Target, an AAA family ATPase: MSLIILTGASGSGKTAIAQAIARDHARRLAVYHFDSIGVPSLDAMVRDHGSPEAWQRDKTIEWLERLVPQAQKGRGVLFEGQMRPSFVVEAAVVTRADDYRLILIDCDDATRRHRLSAERGQPELADANMMNWAAYLRREAHAFGLEILDTSHLSLEQSAGTVLKYLLD

Starting binder, a 64-residue minibinder: VIEEEEEAFREKARAARRYSRLLREAGGDPEALRRLRREAADAFWEIDKRFPDPDFDPLFYVRR

Backbone model:
């Protein structure tokens, strides 16, 4: 498997999983983070793309234009971000990515609240609006038949190990 | 409603299968590839525009 894409709402553990895999497998894998390109202001997103949604959609396509050729050359690529699953599916179509796996990294509301509050120091994010966003991404993933990794009762090592199994298949 | 949302996601899945097939069949023809990529992007966007976007914080699209 050449390209693995992790997405999910804040507090799911996706970035920690990608970082753990990078530490242990840096010689075999290239690991990318969606927001490494910077995050423009809301005004810039509206001005240049029409909306934050369109910005994320456009940037998802740009990312896969860069990453799909790398994966096709044989190095394993792991890419994580907060993209809507449907934007990833669209980007995979237009870039002709034919050997990729998209996984929603997810957790229940209690786990997400704890991680945002206690581990990230961001209790203001641990509200009903974030939980509704996570539920929306979950519905997209179900509708596309995507794999969902529920991290609510897994250690970081267990979660990273599950993702690694997809990479080694 | 939830049922309409799920049908719209299924429309996207159907579009994804259709355009994946068409792009594969175009082979290495650069004009066909460029046209089909534009058509696919337009089809996905038209489906997106027909959905009520969730009334979520716009920063969710950028927040890790």

The binder consisted of two helices and a long C-terminal tail. Its first helix lay against target Y136, R139, E140 and F144, and its second ran past target R57, E65, E90, V93 and V94, with target R96 near the turn between them. The tail extended past target P52, Q82 and W133 toward S10 and D35. All structures described here were computed models, and all binding outcomes were predictions drawn from them, not measurements. Each design was built on the current lead, initially the starting binder, and compared with it; mutations always refer to the binder.

Design 1 carried D48N, in the second helix, where the aspartate sat near the like charge of target E90. The mutation was predicted to be damaging. The asparagine only grazed target R57, F87 and E90, while binder R37 lost its salt bridge to target E65. Removing the charge was apparently not enough to improve this position.

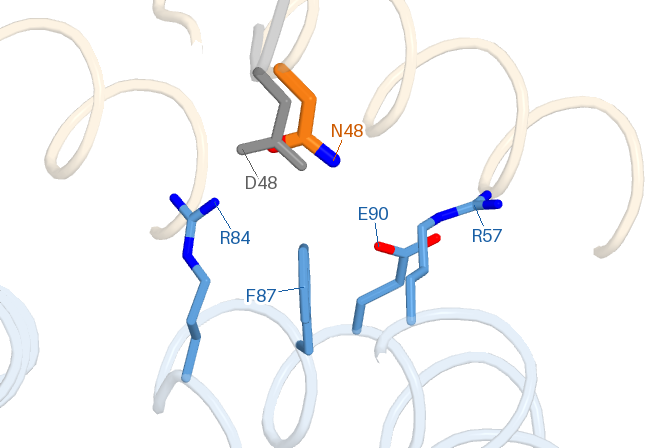
D48N with target R57, R84, F87 and E90; close-ups show the old side chain in gray, the new one in orange and target residues in blue. Throughout, dashed lines are the polar contacts of just the one model drawn; the text goes by what most predictions agree on, which may be fewer bonds.

Design 2 introduced S20F in the first helix, replacing a serine in faint contact with target V93. Predicted affinity decreased. The ring reached target V89, E90 and V93, but the binder moved, and its E5, F9 and K12 lost contacts with target Y136, A143 and F144, respectively. The ring may have been too bulky for the original arrangement.

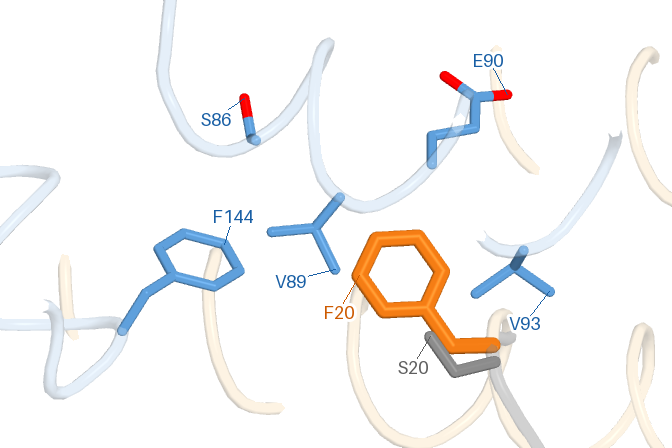
S20F with target V89, E90 and V93, the old binder superimposed on the new pose.

Design 3 replaced the aspartate near target E90 again, this time by D48F. The change was computed to be favorable, and this design became the current lead. The phenylalanine rested against target E53, and binder D53 came against target R84. Since asparagine had also removed the charge, the benefit probably depended on the larger, nonpolar surface of the ring.

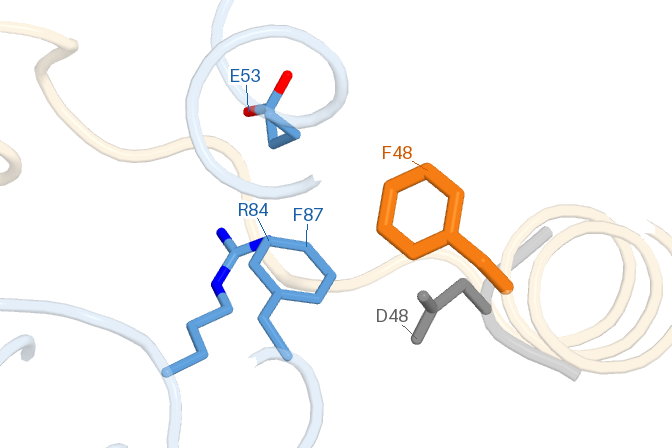
D48F with target E53, R84 and F87.

In design 4, F44L replaced a second-helix ring that lay against target E90. This was predicted to be severely harmful. The binder could no longer be placed reliably, so no new contacts could be assigned. Leucine preserves hydrophobicity, which suggested that the size or flat shape of phenylalanine mattered.

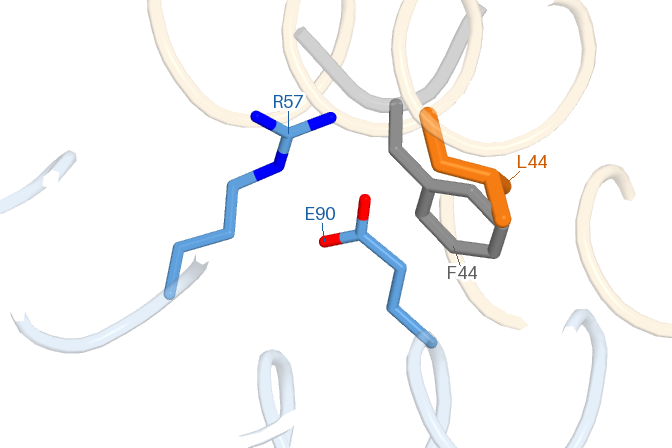
F44L with target R57 and E90.

Design 5 combined F56Y, P58R and V62L in the tail. Binder F56 had touched target W133 and Y136, and binder P58 target L42 and P52; binder V62 had met target V39 and W55 and made a backbone hydrogen bond to target Q82. The combination was computed to be unfavorable. The tyrosine lay against target N129, N132 and W133, but neither the arginine nor the leucine held a lasting contact, and binder F60 left target N129 and M130. The tail seemed less well seated, although no single mutation could be blamed.

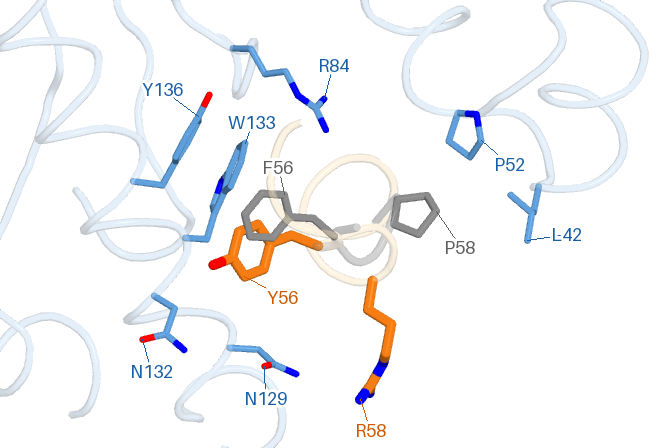
F56Y and P58R with target L42, P52, N129, N132, W133 and Y136.

Design 6 brought together E5I, A13V and Y61P. In the first helix, binder E5 had touched target Y136 and formed a salt bridge with target R139, and binder A13 had met target F144. In the tail, binder Y61 had contacted target P52, E53, Q56 and W133, with hydrogen bonds to target E53 and R84. The set was predicted to be tolerated, and the current lead was retained. The isoleucine and valine kept the contacts with target Y136 and F144, but the salt bridge was gone and the proline made only glancing contacts. The contacts did not explain why these losses cost so little.

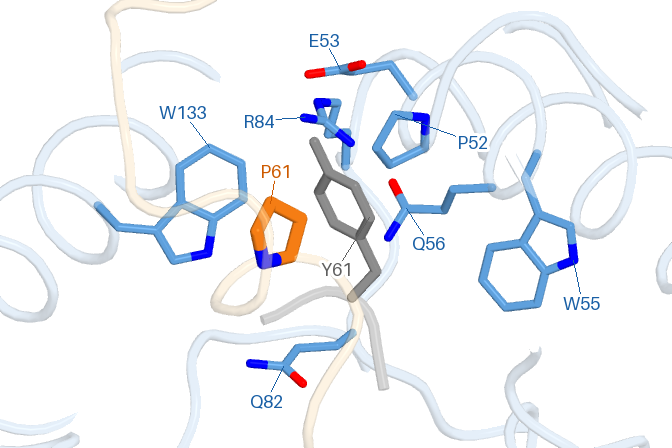
Y61P with target P52, E53, Q56, Q82, R84 and W133.

Design 7 contained A13V, L33Y and P58K. The alanine had touched target F144, the leucine in the second helix target R96, and the proline target L42 and P52. Predicted affinity increased greatly, and all three mutations were carried forward. The valine stayed on target F144, and the lysine merely brushed target N129. The tyrosine remained against target R96 and hydrogen-bonded to the backbone of target V94, an interaction that binder R37 gave up. A ring suits the flat face of an arginine, and a hydroxyl can satisfy exposed backbone, so L33Y was a plausible contributor, but it was not tested alone.

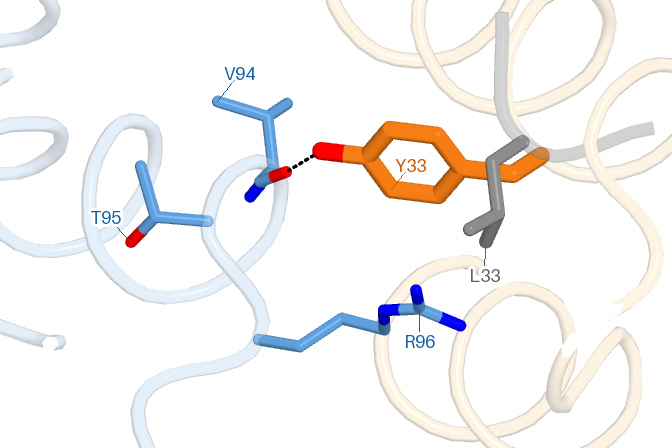
L33Y with target V94, T95 and R96.

Design 8 comprised F48N, F56W and L59I. In the current lead, binder F48 lay against target E53 and F87, binder F56 touched target E53, and binder L59 had no regular partner. Together the mutations were predicted to be strongly damaging. The tryptophan hydrogen-bonded to target E53 and met target R84 and F87, and the isoleucine reached target W133, but the asparagine was scarcely in contact. Loss of the ring at position 48 was a likely cause, consistent with designs 1 and 3, though the tail mutations may have contributed.

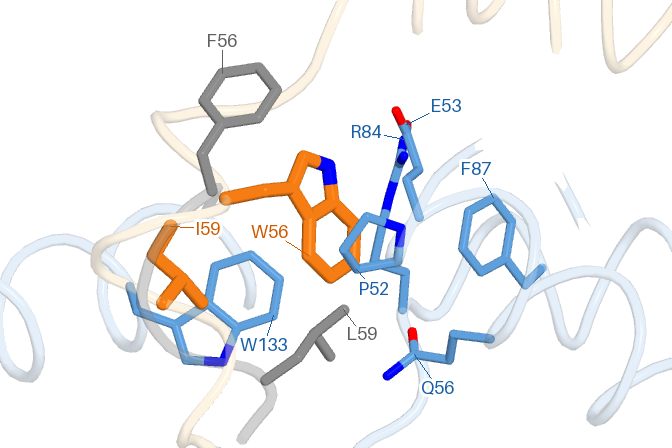
F56W and L59I with target E53, R84, F87 and W133.

Design 9 carried A41K in the second helix, with Y61W and V62L in the tail. Binder A41 and V62 had made backbone hydrogen bonds to target R57 and Q82, respectively, while binder Y61 had no persistent contact in the current lead. The combination was predicted to be advantageous and became the current lead. Both hydrogen bonds survived. The lysine added contact with target I61, the tryptophan settled among target P52, E53, Q56, R84 and W133, and the leucine met target M45 and W55. Better filling around the tail may explain the gain, although V62L had found no such contacts in design 5, so its fit probably depended on its neighbors.

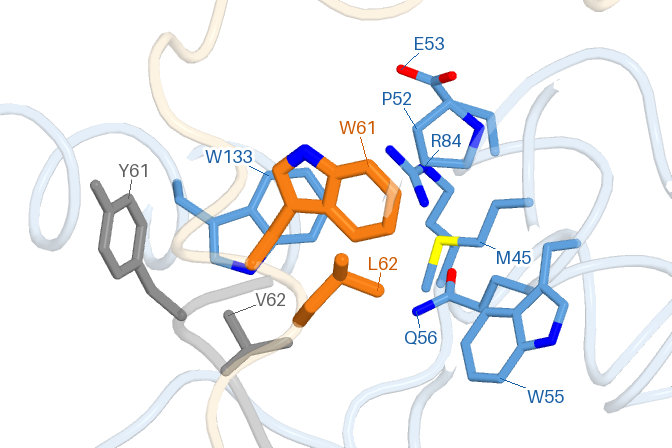
Y61W and V62L with target M45, P52, W55, R84 and W133, the old binder superimposed on the new pose.

Design 10 altered the second helix with R37L, K41R and F44N. Binder R37 had formed a salt bridge with target E65 and touched target V94, binder K41 had engaged target R57 and I61, and binder F44 had lain against target E90. Predicted affinity decreased sharply. No dependable model of the complex emerged. As in design 4, losing F44 might have been sufficient, and removing the salt bridge may have added to the cost.

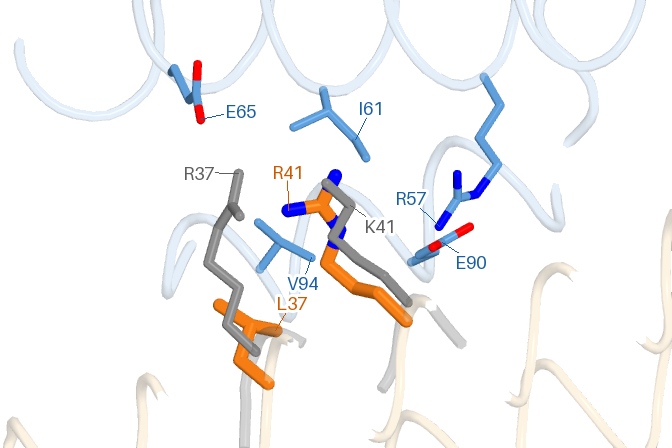
K41R and R37L with target R57, I61, E65, E90 and V94.

Design 11 tested K41L alone, replacing the lysine that touched target I61 and hydrogen-bonded through its backbone to target R57. The mutation was predicted to be harmless but offered no gain, and it was not adopted. The leucine kept the hydrogen bond and exchanged target I61 for E90 and V94. A positive charge therefore seemed unnecessary here.

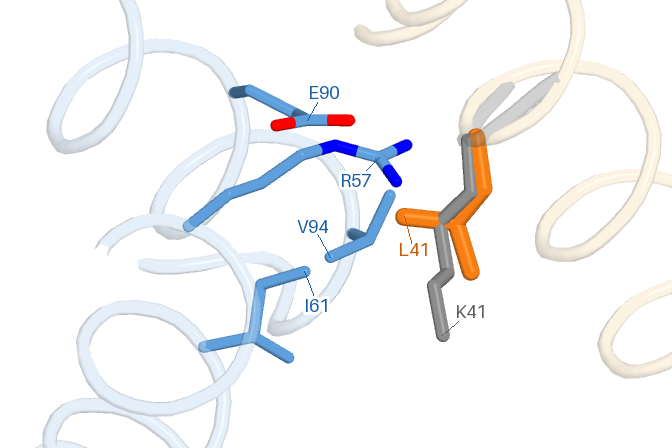
K41L with target R57, I61, E90 and V94.

Design 12 joined K41L to E5V and L59R. Besides the lysine's contacts with target R57 and I61, this involved those of binder E5 with target Y136 and R139, and of binder L59 with target L42 and P52. The result was computed to be unfavorable. Binder L41 behaved as before, whereas the valine only skimmed target R139 and the arginine found no stable partner. Because K41L alone was neutral, the cost probably came from E5V, L59R or both.

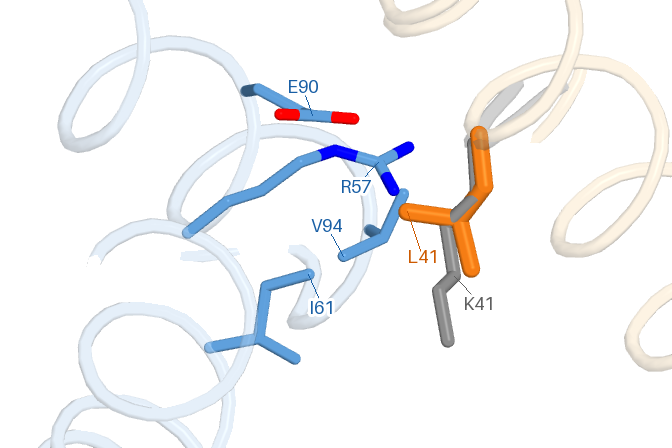
K41L with target R57, I61, E90 and V94.

Design 13 introduced E6D and F9I in the first helix and P52D in the tail. Of the original residues, only F9 had consistently touched the target, at Y136, R139, E140 and A143. These changes were predicted to be harmful. Binder D6 gained a salt bridge to target R139 and binder D52 stayed unengaged, but the isoleucine fell short of target A143, and binder D53 lost its contacts with target R84 and Y136. The smaller side chain at position 9, or a tail loosened by losing its proline, may have outweighed the new charge pair.

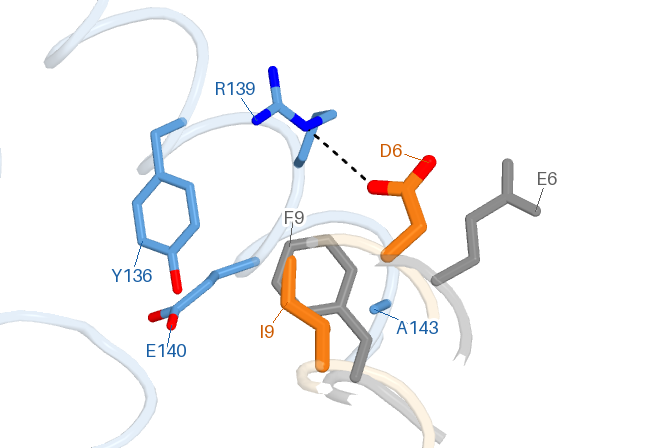
F9I and E6D with target Y136, R139, E140 and A143.

Design 14 combined A16I, K41R and F56H. The alanine, in the first helix, had lightly touched target V89 and V93, the lysine had engaged target R57 and I61, and the phenylalanine had met target W133. The set was computed to be highly unfavorable. The binder was repositioned, with the isoleucine against target S86, F87, E90 and F144, the arginine against target H49, and the histidine against target P52 and E53. Binder E5 lost both of its partners. As with S20F, added bulk on this face may have displaced the helix, though A16I was not isolated.

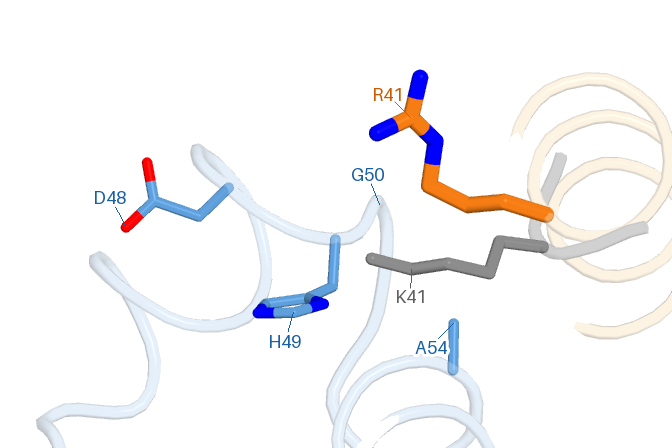
K41R with target D48, H49, G50 and A54, the old binder superimposed on the new pose.

Design 15 contained Y19F, W45A and R63Q, one in each helix and one in the tail. The tyrosine had grazed target V93, the tryptophan had covered target A54 and R57, and the arginine had touched target L125 and made a backbone hydrogen bond to target S10. Predicted affinity was essentially unchanged, and the current lead stood. Position 19 remained marginal, the glutamine kept only target L125, and the alanine hardly reached target R57. Binder F48 moved onto target R57 and S86, perhaps compensating for the missing tryptophan.

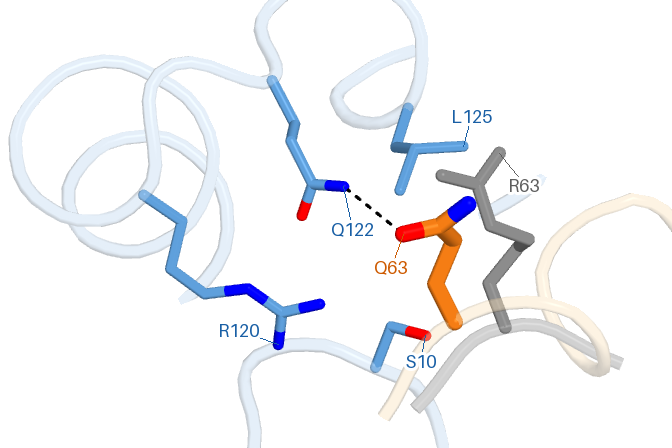
R63Q with target S10, R120, Q122 and L125.

In design 16, F60G removed a tail side chain that lay against target N129, M130 and W133. The mutation was predicted to be tolerated and was not carried forward. The glycine had only slight contact with target Q82 and M130. Despite its modeled contacts, the ring apparently contributed little net benefit.

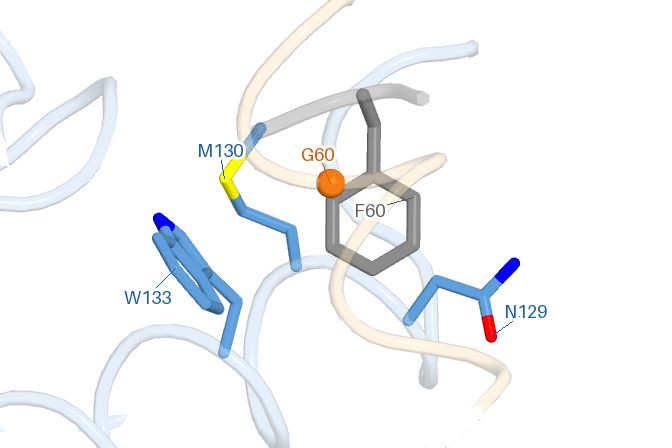
F60G with target N129, M130 and W133.

Design 17 tested E5L alone, replacing the glutamate that touched target Y136 and paired with target R139. Predicted affinity decreased. The leucine preserved the contact with target Y136 but could not form the salt bridge, whose loss was the likely cause. This agreed with design 12; in design 6, the accompanying mutations or the different background may have masked a similar cost.

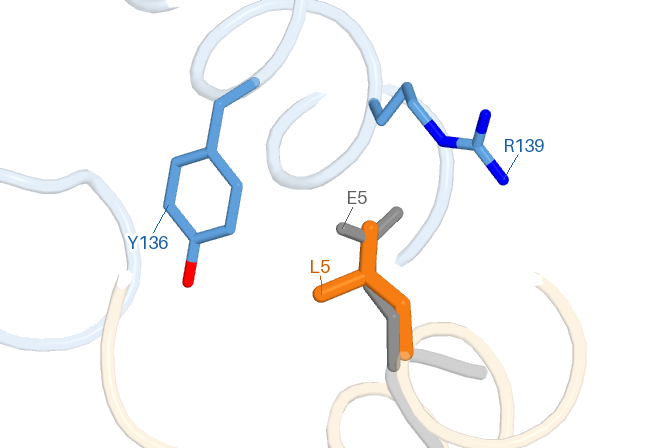
E5L with target Y136 and R139.

Design 18 made the mutation L62Y, where the leucine had met target M45 and W55 and hydrogen-bonded through its backbone to target Q82. It was computed to be neutral, leaving the current lead in place. The tyrosine spread across target V39, M45, P52 and W55 but lost the hydrogen bond, so the two effects may have canceled.

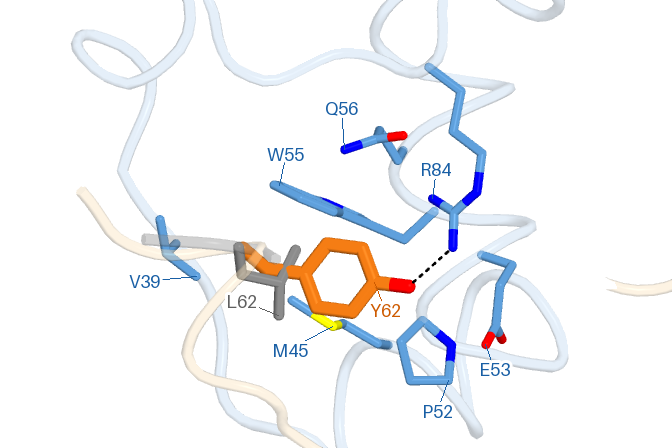
L62Y with target V39, M45, P52 and W55.

Design 19 carried L59G, removing a leucine that touched target L42 and P52. This was predicted to be harmless, with no improvement. The glycine made no sustained contact, suggesting that the leucine had been dispensable.

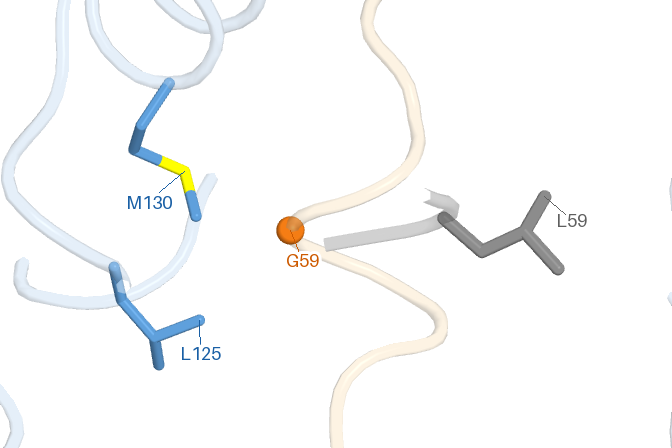
L59G with target L125 and M130, the old binder superimposed on the new pose.

The best design overall was design 9, which differed from the starting binder by A13V, L33Y, A41K, D48F, P58K, Y61W and V62L. Its predicted affinity was much higher than that of the starting binder, and its interface was modeled with confidence.

Final binder: VIEEEEEAFREKVRAARRYSRLLREAGGDPEAYRRLRREAKDAFWEIFKRFPDPDFDKLFWLRR

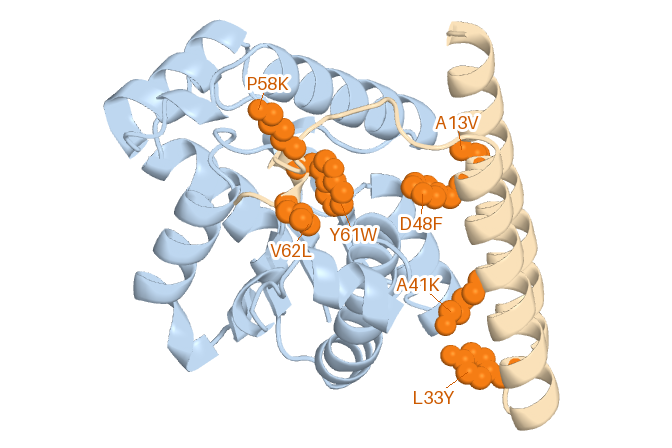
The whole final complex, with the target in pale blue, the binder in pale orange and side chains that differ from the start as orange spheres.

The predictions favored a binder with phenylalanine at position 44 against target E90, phenylalanine at position 48 against target E53 and F87, and glutamate at position 5 paired with target R139. These preferences each had support from a single mutation. Evidence from combined mutations also favored binder F9 across target Y136 to A143, binder V13 on target F144, binder Y33 beside target V94 and R96, and retaining binder R37 opposite target E65. In the tail, it favored tryptophan at position 61 near target R84 and W133, followed by a hydrophobic residue facing target M45 and W55.

Binder position 41 accepted lysine or leucine, whereas arginine there appeared only in designs predicted to be far weaker. The large side chains at binder positions 45, 59 and 60 could be trimmed, in separate designs, at little predicted cost. The predictions argued against replacing binder F44, placing a small polar residue at position 48, giving up the salt bridge at position 5, or adding bulk at position 20 and possibly 16, where extra contacts came with a displaced binder.